User: The target is exodeoxyribonuclease III: GAPAAKAGARPGAAALFADRNRRRLPAGRIAMRLATWNVNSLKVRLPQVLQWLADNPIEVLCLQELKMDHPVFPLAEIEAAGYQAAWFGQKTYNGVAILVKNGCSLTDVVAGMPGYDDEQRRVIAASVDGVRVMCAYFVNGEAVDSPKYQYKLQWLAQLEAYVAREVAQHADFALLGDYNIAPEDRDVYDAAAWQEQVLCTTPERESFKRLIGMGLSDSFRLFNQEEKQFSWWDYRAMAFRRNLGVRIDHILITDSLKARATACIIDKVPRKWERPSDHTPVVLTLRGVV
The starting design is a 92-residue minibinder: MDEDELLKLIVNAQENEDGELVLQAWYEDEEYPSPELEDKVLKKVFDDEEDLDKFAEDIYKEYGDFYDEEGALRLTEEEVRKLLKKYLGVDV

The predicted pose of the binder on its target:
């Protein structure tokens, strides 16, 4: 694919000096905010993404469910908003992207899972100023008796193998995305109703535990132990107003990033917008290190 | 029937950022672009939560068999027009 635009060395002098000064933390790691958001069609919700970035000028935004073919990705509009992008899109379904604020590096982009021939475009990874970022749209699975659920379990095994390799190679690693797994009973609005249903089956939750067992931590749960903190609500039944949701959007991080984490929040503001996604952003804040 | 001719309609009832009780409908047609309605959000504002609940419940009761697994209504164009006219008062 086309590389990210490489800016010439001729921006305005004042902006150039300010940017270079911030990049003069050579041995340290910059402060970084990273977010994940299943936008349930980027075609529909590009204006909301751009507005959210204007309101929240973070360094990394991982998107899921682009639902647009790879060549029609809205790169020009994203660049006009001050962001670089790596993406992996397909018609109608799926699609993932990593948006990176100008001034940060975006390198070593890998689309898909190496060694796994899968038509569904659900994974993209890149390095952003020394942090290895993996954006994933996990398979939903539909129902336990669906062939889609068996595909989900096979897909999870492949993802686990890939994550294990990335963790072995990158001390600073973050896995962001729509996991389509509610890790514990406190992550659903009605634990009895969800028992062993897709998102909450024992095999799915064991997959999540294996990811944690690789030395990864659930960023949200570093800071918040409360029940009824959700990232997705059905459009039906007044679910958002009634808080009938599930927590399925997560950011897992290695111990080196955990040491830098100062906050992780679920930003429910966009769920109140007109024509909203049924998911909300989840935002992790990492402090700088000298 | 022929899924290629079904539109994908989202109907969402919520309290918005301004505190308004709203019933919204919009198309989510990414594969089969709808006519000029593709980018429109059709909205009815309610003064009373019980009235909004009743509209939302009536839609679910009347159209419950047409929901897909993502919570979108899979309806023909004629069915969408009937729903929008009946519940949002809009002729499209």
């Amino acid at each position: 694919g086309a590389p990210a635009a490489k800016a010439g060395a001729r921006p305005g002098a004042a902006a150039l000096f300010a940017d270079r000064n911030r990049r003069r933390l050579p041995a340290g790691r910059i402060a970084m905010r990273l977010a994940t958001w299943n936008v349930n069609s980027l075609k529909v919700r590009l204006p909301q993404v751009l507005q959210w970035l204007a309101d929240n000028p973070i360094e990394v935004l991982c998107l899921q469910e682009l639902k647009m073919d790879h060549p029609v990705f809205p790169l020009a509009e994203i660049e006009a908003a001050g962001y670089q992008a790596a993406w992996f899109g397909q018609k109608t379904y799926n699609g993932v992207a990593i948006l990176v604020k100008n001034g940060c590096s975006l390198t070593d982009v890998v689309a898909g899972m190496p060694g796994y021939d899968d038509e569904q475009r659900r994974v993209i990874a890149a390095s952003v100023d020394g942090v290895r970022v993996m954006c994933a749209y996990f398979v939903n699975g539909e129902a336990v008796d669906s062939p889609k659920y068996q595909y989900k379990l096979q897909w999870l095994a492949q993802l686990e193998a890939y994550v294990a390799r990335e963790v072995a190679q990158h001390a600073d690693f973050a896995l962001l995305g729509d996991y389509n797994i509610a890790p514990e009973d406190r992550d659903v609005y009605d634990a009895a109703a969800w028992q062993e249903q897709v998102l909450c089956t024992t095999p799915e939750r064991e997959s999540f535990k294996r990811l944690i067992g690789m030395g990864l931590s659930d960023s949200f749960r570093l800071f918040n132990q409360e029940e009824k903190q959700f990232s997705w609500w059905d459009y039906r039944a007044m679910a958002f107003r009634r808080n009938l949701g599930v927590r399925i959007d997560h950011i897992l991080i290695t111990d080196s990033l955990k040491a830098r984490a100062t906050a992780c929040i679920i930003d429910k503001v966009p769920r109140k917008w007109e024509r909203p996604s049924d998911h909300t952003p989840v935002v992790l804040t990492l402090r700088g290190v000298v | 029937m022929d899924e290629d001719e079904l539109l994908k309609l989202i109907v969402n009832a919520q309290e918005n950022e301004d505190g308004e009780l709203v019933l919204q409908a919009w198309y989510e047609d990414e594969e089969y672009p709808s006519p000029e309605l593709e980018d429109k959000v059709l909205k009815k504002v309610f003064d009373d939560e019980e009235d909004l609940d009743k509209f939302a419940e009536d839609i679910y009761k009347e159209y419950g068999d047409f929901y897909d697994e993502e919570g979108a209504l899979r309806l023909t164009e004629e069915e969408v027009r009937k729903l929008l006219k009946k519940y949002l008062g809009v002729d499209v």
Where do they meet?

Advisor: The binder covers a largely basic patch. Its strand residues I10, N12 and W26 lie against target Y235, while Q14, E17 and W26 reach the target's R271 to P276 stretch. Its first helix faces target R236, M238, R241 and R242. All structures and outcomes here are computed predictions rather than measurements, and real binding may differ.

User: Each step builds on the best design so far, the incumbent. What does V41->T do?

Advisor: Binder V41, in a loop, rests against target E274 and R275. The variant scores level with the incumbent, which stays. Threonine makes no lasting target contact, suggesting that the valine's packing contributes little.

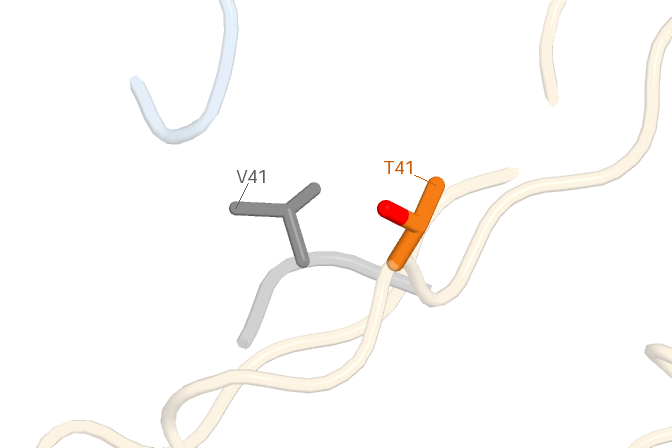
V41->T, with the old binder laid onto the new pose, the old side chain gray and the new one orange; target residues, blue in close-ups, are too distant to draw. Each close-up shows one of several predicted models, with close polar atoms joined by dashes; the text follows the consensus of the predictions, so the two can differ.

User: And N12->F/V41->K?

Advisor: Binder N12, on the first strand, lies against target Y235, and V41 against target E274 and R275. The modelled interface deteriorates, so neither replacement is kept. F12 touches target Y235, R271 and P276, while K41 has no steady partner. Binder Q14 loses its hydrogen bond to target R271, and binder E15 its salt bridge to target R241. The ring may displace these polar contacts, though the lysine could share the blame.

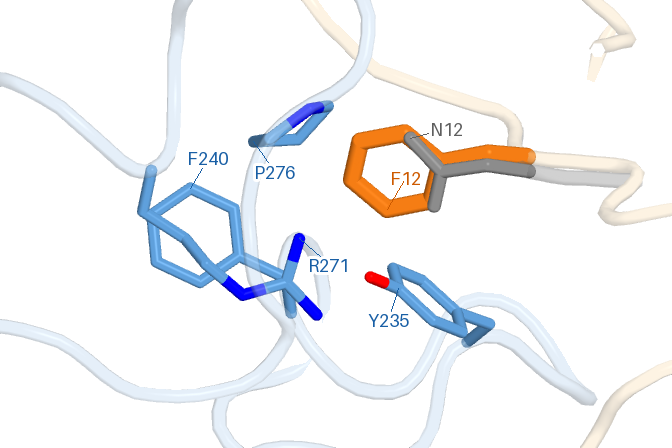
N12->F beside target Y235, F240, R271 and P276.

User: What about N12->W, on the asparagine next to target Y235?

Advisor: It scores below the incumbent and is dropped. Tryptophan leans on target P276 instead of Y235. Binder Q14 loses its hydrogen bonds to target R271 and the W273 backbone, and binder E17 loses its own to W273. Together with the previous step, this suggests that a large aromatic fits poorly here.

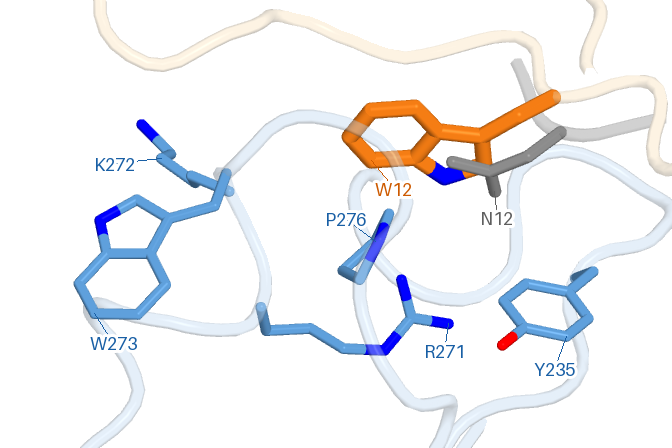
N12->W among target Y235, R271, K272, W273 and P276.

User: How does A56->G fare?

Advisor: Binder A56, in the first helix, has no steady target contact. The modelled interface improves, making this the incumbent. Glycine only grazes target M238, but binder L52 and D53 now engage target R241, and binder E57 pairs with target R242. The links from binder Q14 to target R271 and from binder E15 to target R241 disappear. Glycine usually costs helix stability, but losing the methyl group may let this helix settle closer.

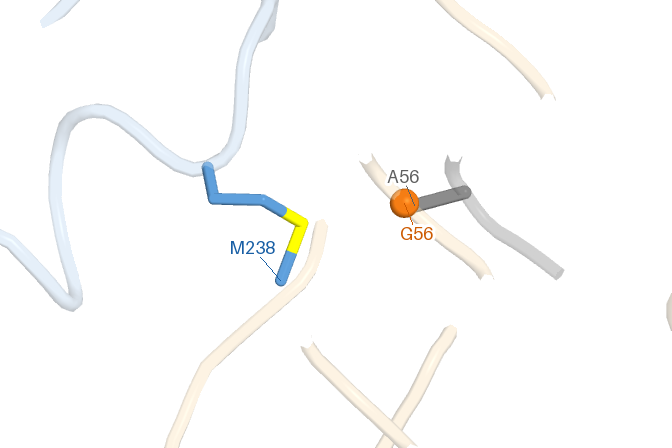
A56->G near target M238.

User: What happens with E57->Q?

Advisor: Binder E57, on the same helix, forms a salt bridge with target R242. The variant is inferior by the score and is set aside. Glutamine finds no stable partner. Binder L52 also leaves target R241, binder Y60 leaves target R236, and binder Q24 loses its hydrogen bond to the target R275 backbone. Since glutamine is similar in size, the missing charge is the likely cause.

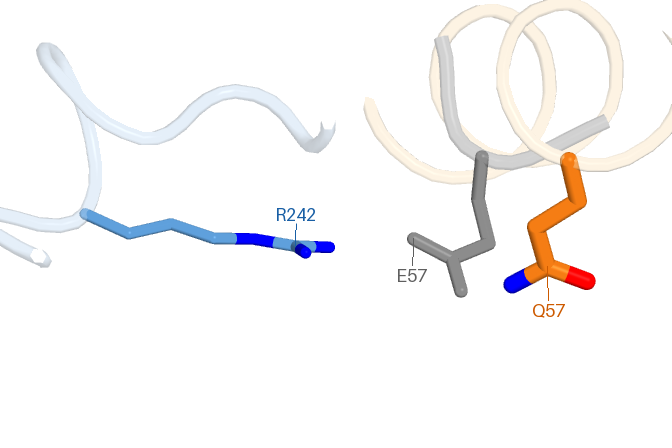
E57->Q near target R242.

User: And Q14->R/E57->K?

Advisor: Binder Q14, on the first strand, touches target K272 and hydrogen-bonds to the backbone there and at W273; binder E57 pairs with target R242. This step scores far below the incumbent and is discarded. R14 keeps those contacts and adds a salt bridge to target E274, which binder Q24 and K43 also reach. However, K57 has no steady contact, and binder V41 comes away from target E274 and R275. Repulsion between lysine and target R242 is plausible, but the two replacements cannot be separated.

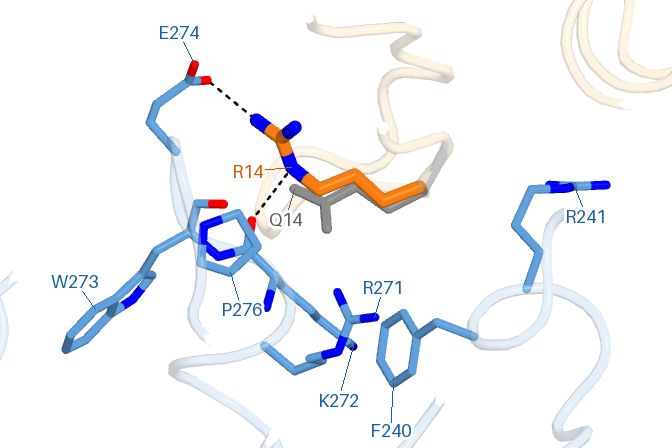
Q14->R with target R271, K272, W273 and E274 among the surrounding residues.

User: What comes of Q14->M/E17->D?

Advisor: Binder Q14 holds the target backbone at K272 and W273, while binder E17, in a loop, lies against W273 and hydrogen-bonds to it. The modelled interface deteriorates sharply, and the incumbent stands. The variant cannot be placed reliably, so its contacts are unknown. Methionine lacks glutamine's amide and aspartate has a shorter reach than glutamate; either could matter.

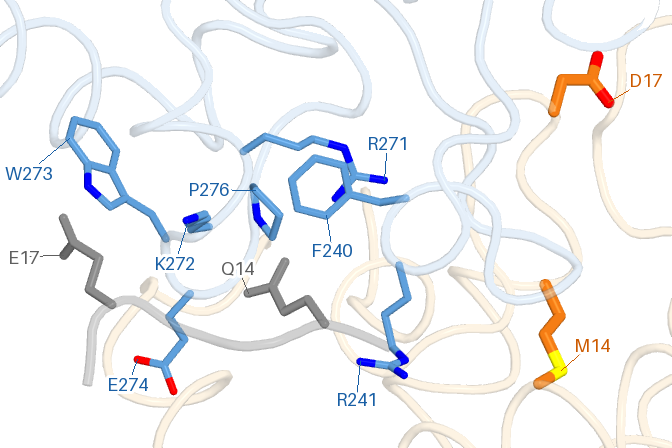
Q14->M/E17->D laid onto the earlier design's pose, near target R271, K272, W273 and E274.

User: How about E28->Y/D53->E?

Advisor: Binder E28, in a loop, pairs with target R45. Binder D53, in the first helix, touches target M238 and pairs with R241. The result scores below the incumbent and is not kept. Y28 packs and hydrogen-bonds with target N40 and K67, and E53 still touches M238, but both salt bridges go. Binder E15 picks up target R241 as binder L52 leaves it, and binder E57 loses target R242. The new contacts apparently fail to repay the losses, though neither replacement is tested alone.

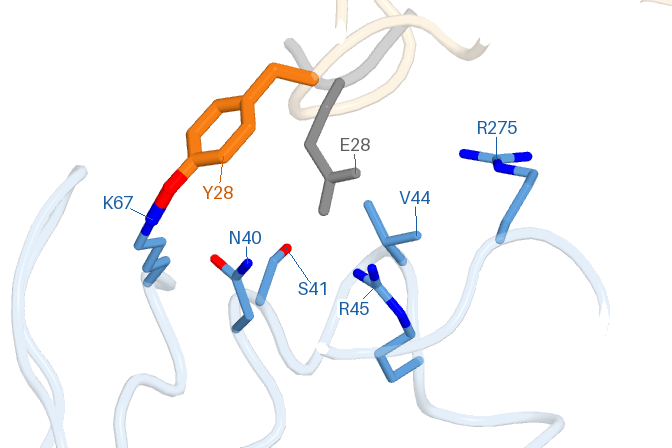
E28->Y among target N40, S41, V44, R45, K67 and R275.

User: What does L52->F do?

Advisor: Binder L52, in the first helix, rests on target R241. The variant is superior by the score and becomes the incumbent, retaining G56. Phenylalanine spans target M238 and R241, probably because its broad face suits methionine and the hydrocarbon part of arginine. Binder Q14 regains target R271, binder E17 meets target K272, and binder K43 pairs with target E274.

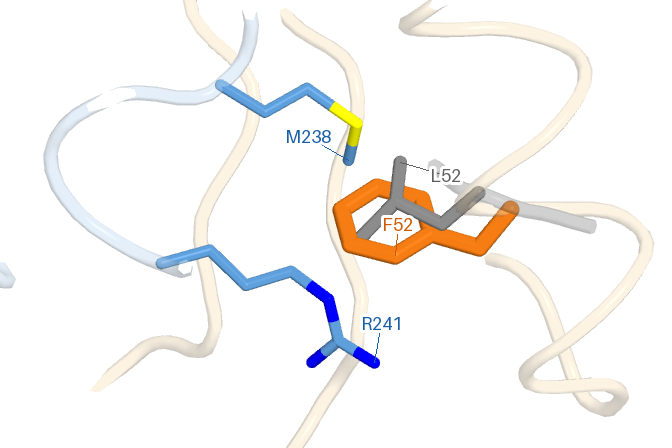
L52->F beside target M238 and R241.

User: And E69->D?

Advisor: Binder E69, in a loop, pairs with target K148 while touching the like-charged target E142. The score is essentially unchanged, so E69 stays. Aspartate loses the salt bridge and remains near E142, which suggests that this bridge matters little.

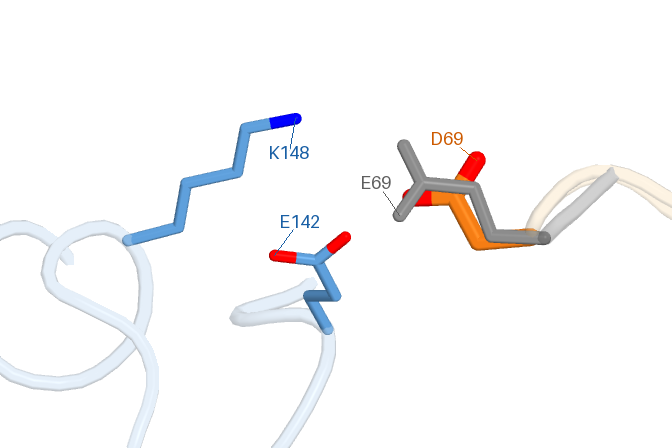
E69->D near target E142 and K148.

User: What about I10->W?

Advisor: Binder I10, on the first strand, sits against target Y235. The variant roughly ties with the incumbent and is not adopted. Tryptophan keeps that contact, and binder D29 now touches target K43. There seems to be room for extra bulk, but no reward.

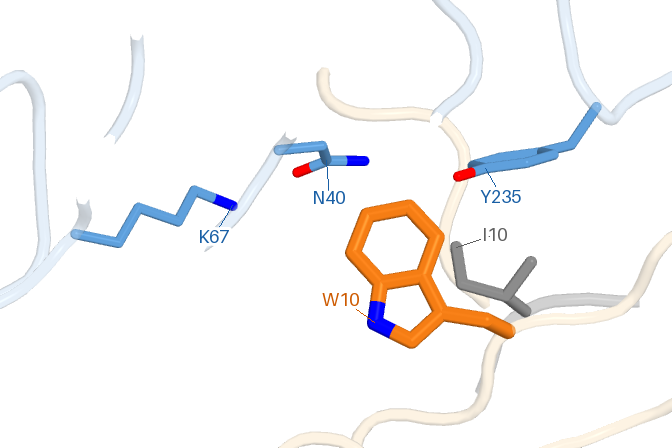
I10->W with target N40, K67 and Y235.

User: How does D39->S turn out?

Advisor: Binder D39, in a loop, forms a salt bridge with target R275. The score holds steady, and the incumbent remains. Serine only brushes R275, but binder E38 gains a backbone hydrogen bond to it, which may compensate.

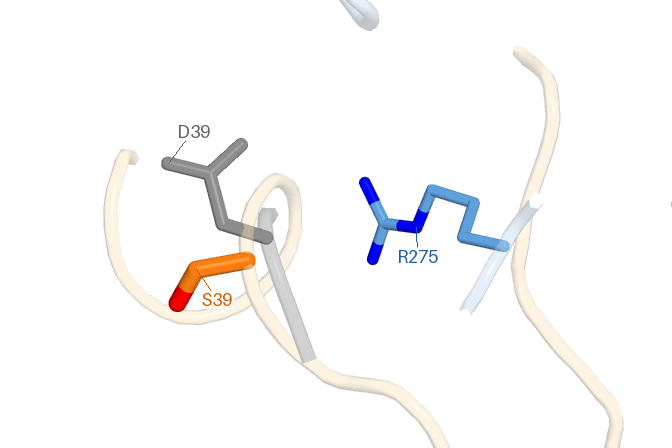
D39->S near target R275.

User: What follows from N12->D/L42->F?

Advisor: Binder N12 now touches target Y235 and hydrogen-bonds to target R271; binder L42, on the third strand, has no steady target contact. This step scores above the incumbent, and both replacements carry forward. D12 stays against Y235 and forms a salt bridge with R271, while F42 still lacks a target partner. Binder D29 pairs with target K67, and binder E38 and D68 gain backbone hydrogen bonds to target R275 and R236, respectively. Binder Q14 gives up hydrogen bonds to target R271 and the K272 backbone. Adding charge without bulk at position 12 is a plausible reason, but F42 may contribute indirectly.

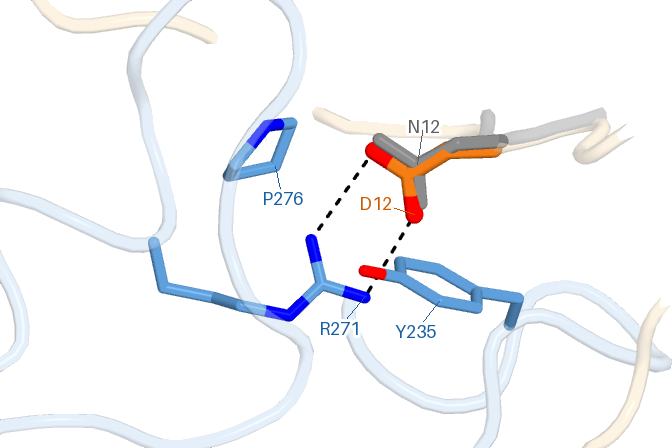
N12->D beside target Y235, R271 and P276.

User: And E57->D?

Advisor: In this incumbent, binder E57 merely skims target M238. The variant scores about the same, so E57 stays. Aspartate pairs with target R242, but binder E17 no longer packs against target W273, and binder D68 loses its bond to target R236. The gain and losses may cancel.

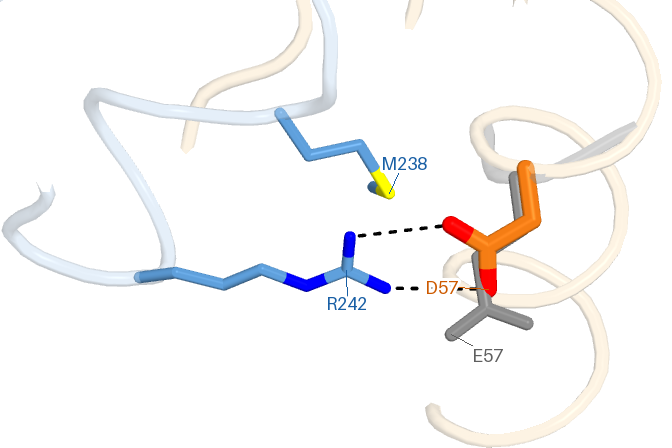
E57->D near target M238 and R242.

User: Which design is best overall?

Advisor: The one carrying N12->D/L42->F/L52->F/A56->G, which scores far above the start and has a confidently predicted interface.
Its sequence is: MDEDELLKLIVDAQENEDGELVLQAWYEDEEYPSPELEDKVFKKVFDDEEDFDKFGEDIYKEYGDFYDEEGALRLTEEEVRKLLKKYLGVDV

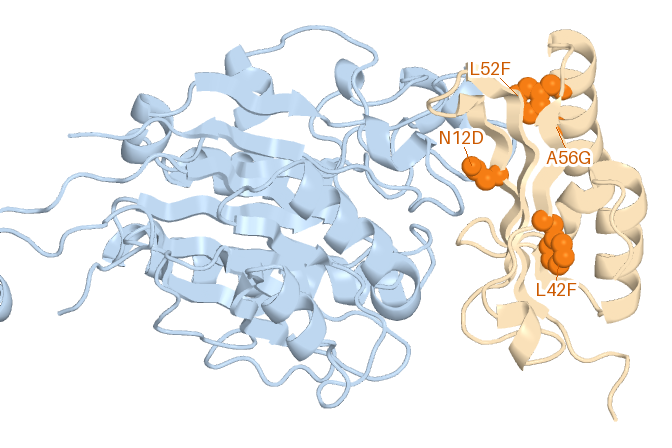
The whole final complex, with the target pale blue, the binder pale orange and side chains that differ from the start as orange spheres.

User: What does this target want from a binder?

Advisor: The predictions favor close packing bordered by acids that meet the target's basic residues. On the binder's first helix, that means an aromatic at 52 against target M238 and R241, glycine at 56, and acids at 49, 53 and 57 near target R241 and R242.

On the strands, they favor hydrophobic side chains at binder 10 and 26 against target Y235, and a small acid at 12 facing target R271, though D12 is only tested alongside F42. Binder Q14 and E17 supply hydrogen bonds around target W273, and binder E28 pairs with target R45.

They argue against large aromatics at 12, removing the negative charge at 57, and the pairings Q14->M/E17->D and E28->Y/D53->E. Binder positions 10, 39, 41 and 69 each tolerate the lone replacement tried there, so a visible contact is not necessarily an important one.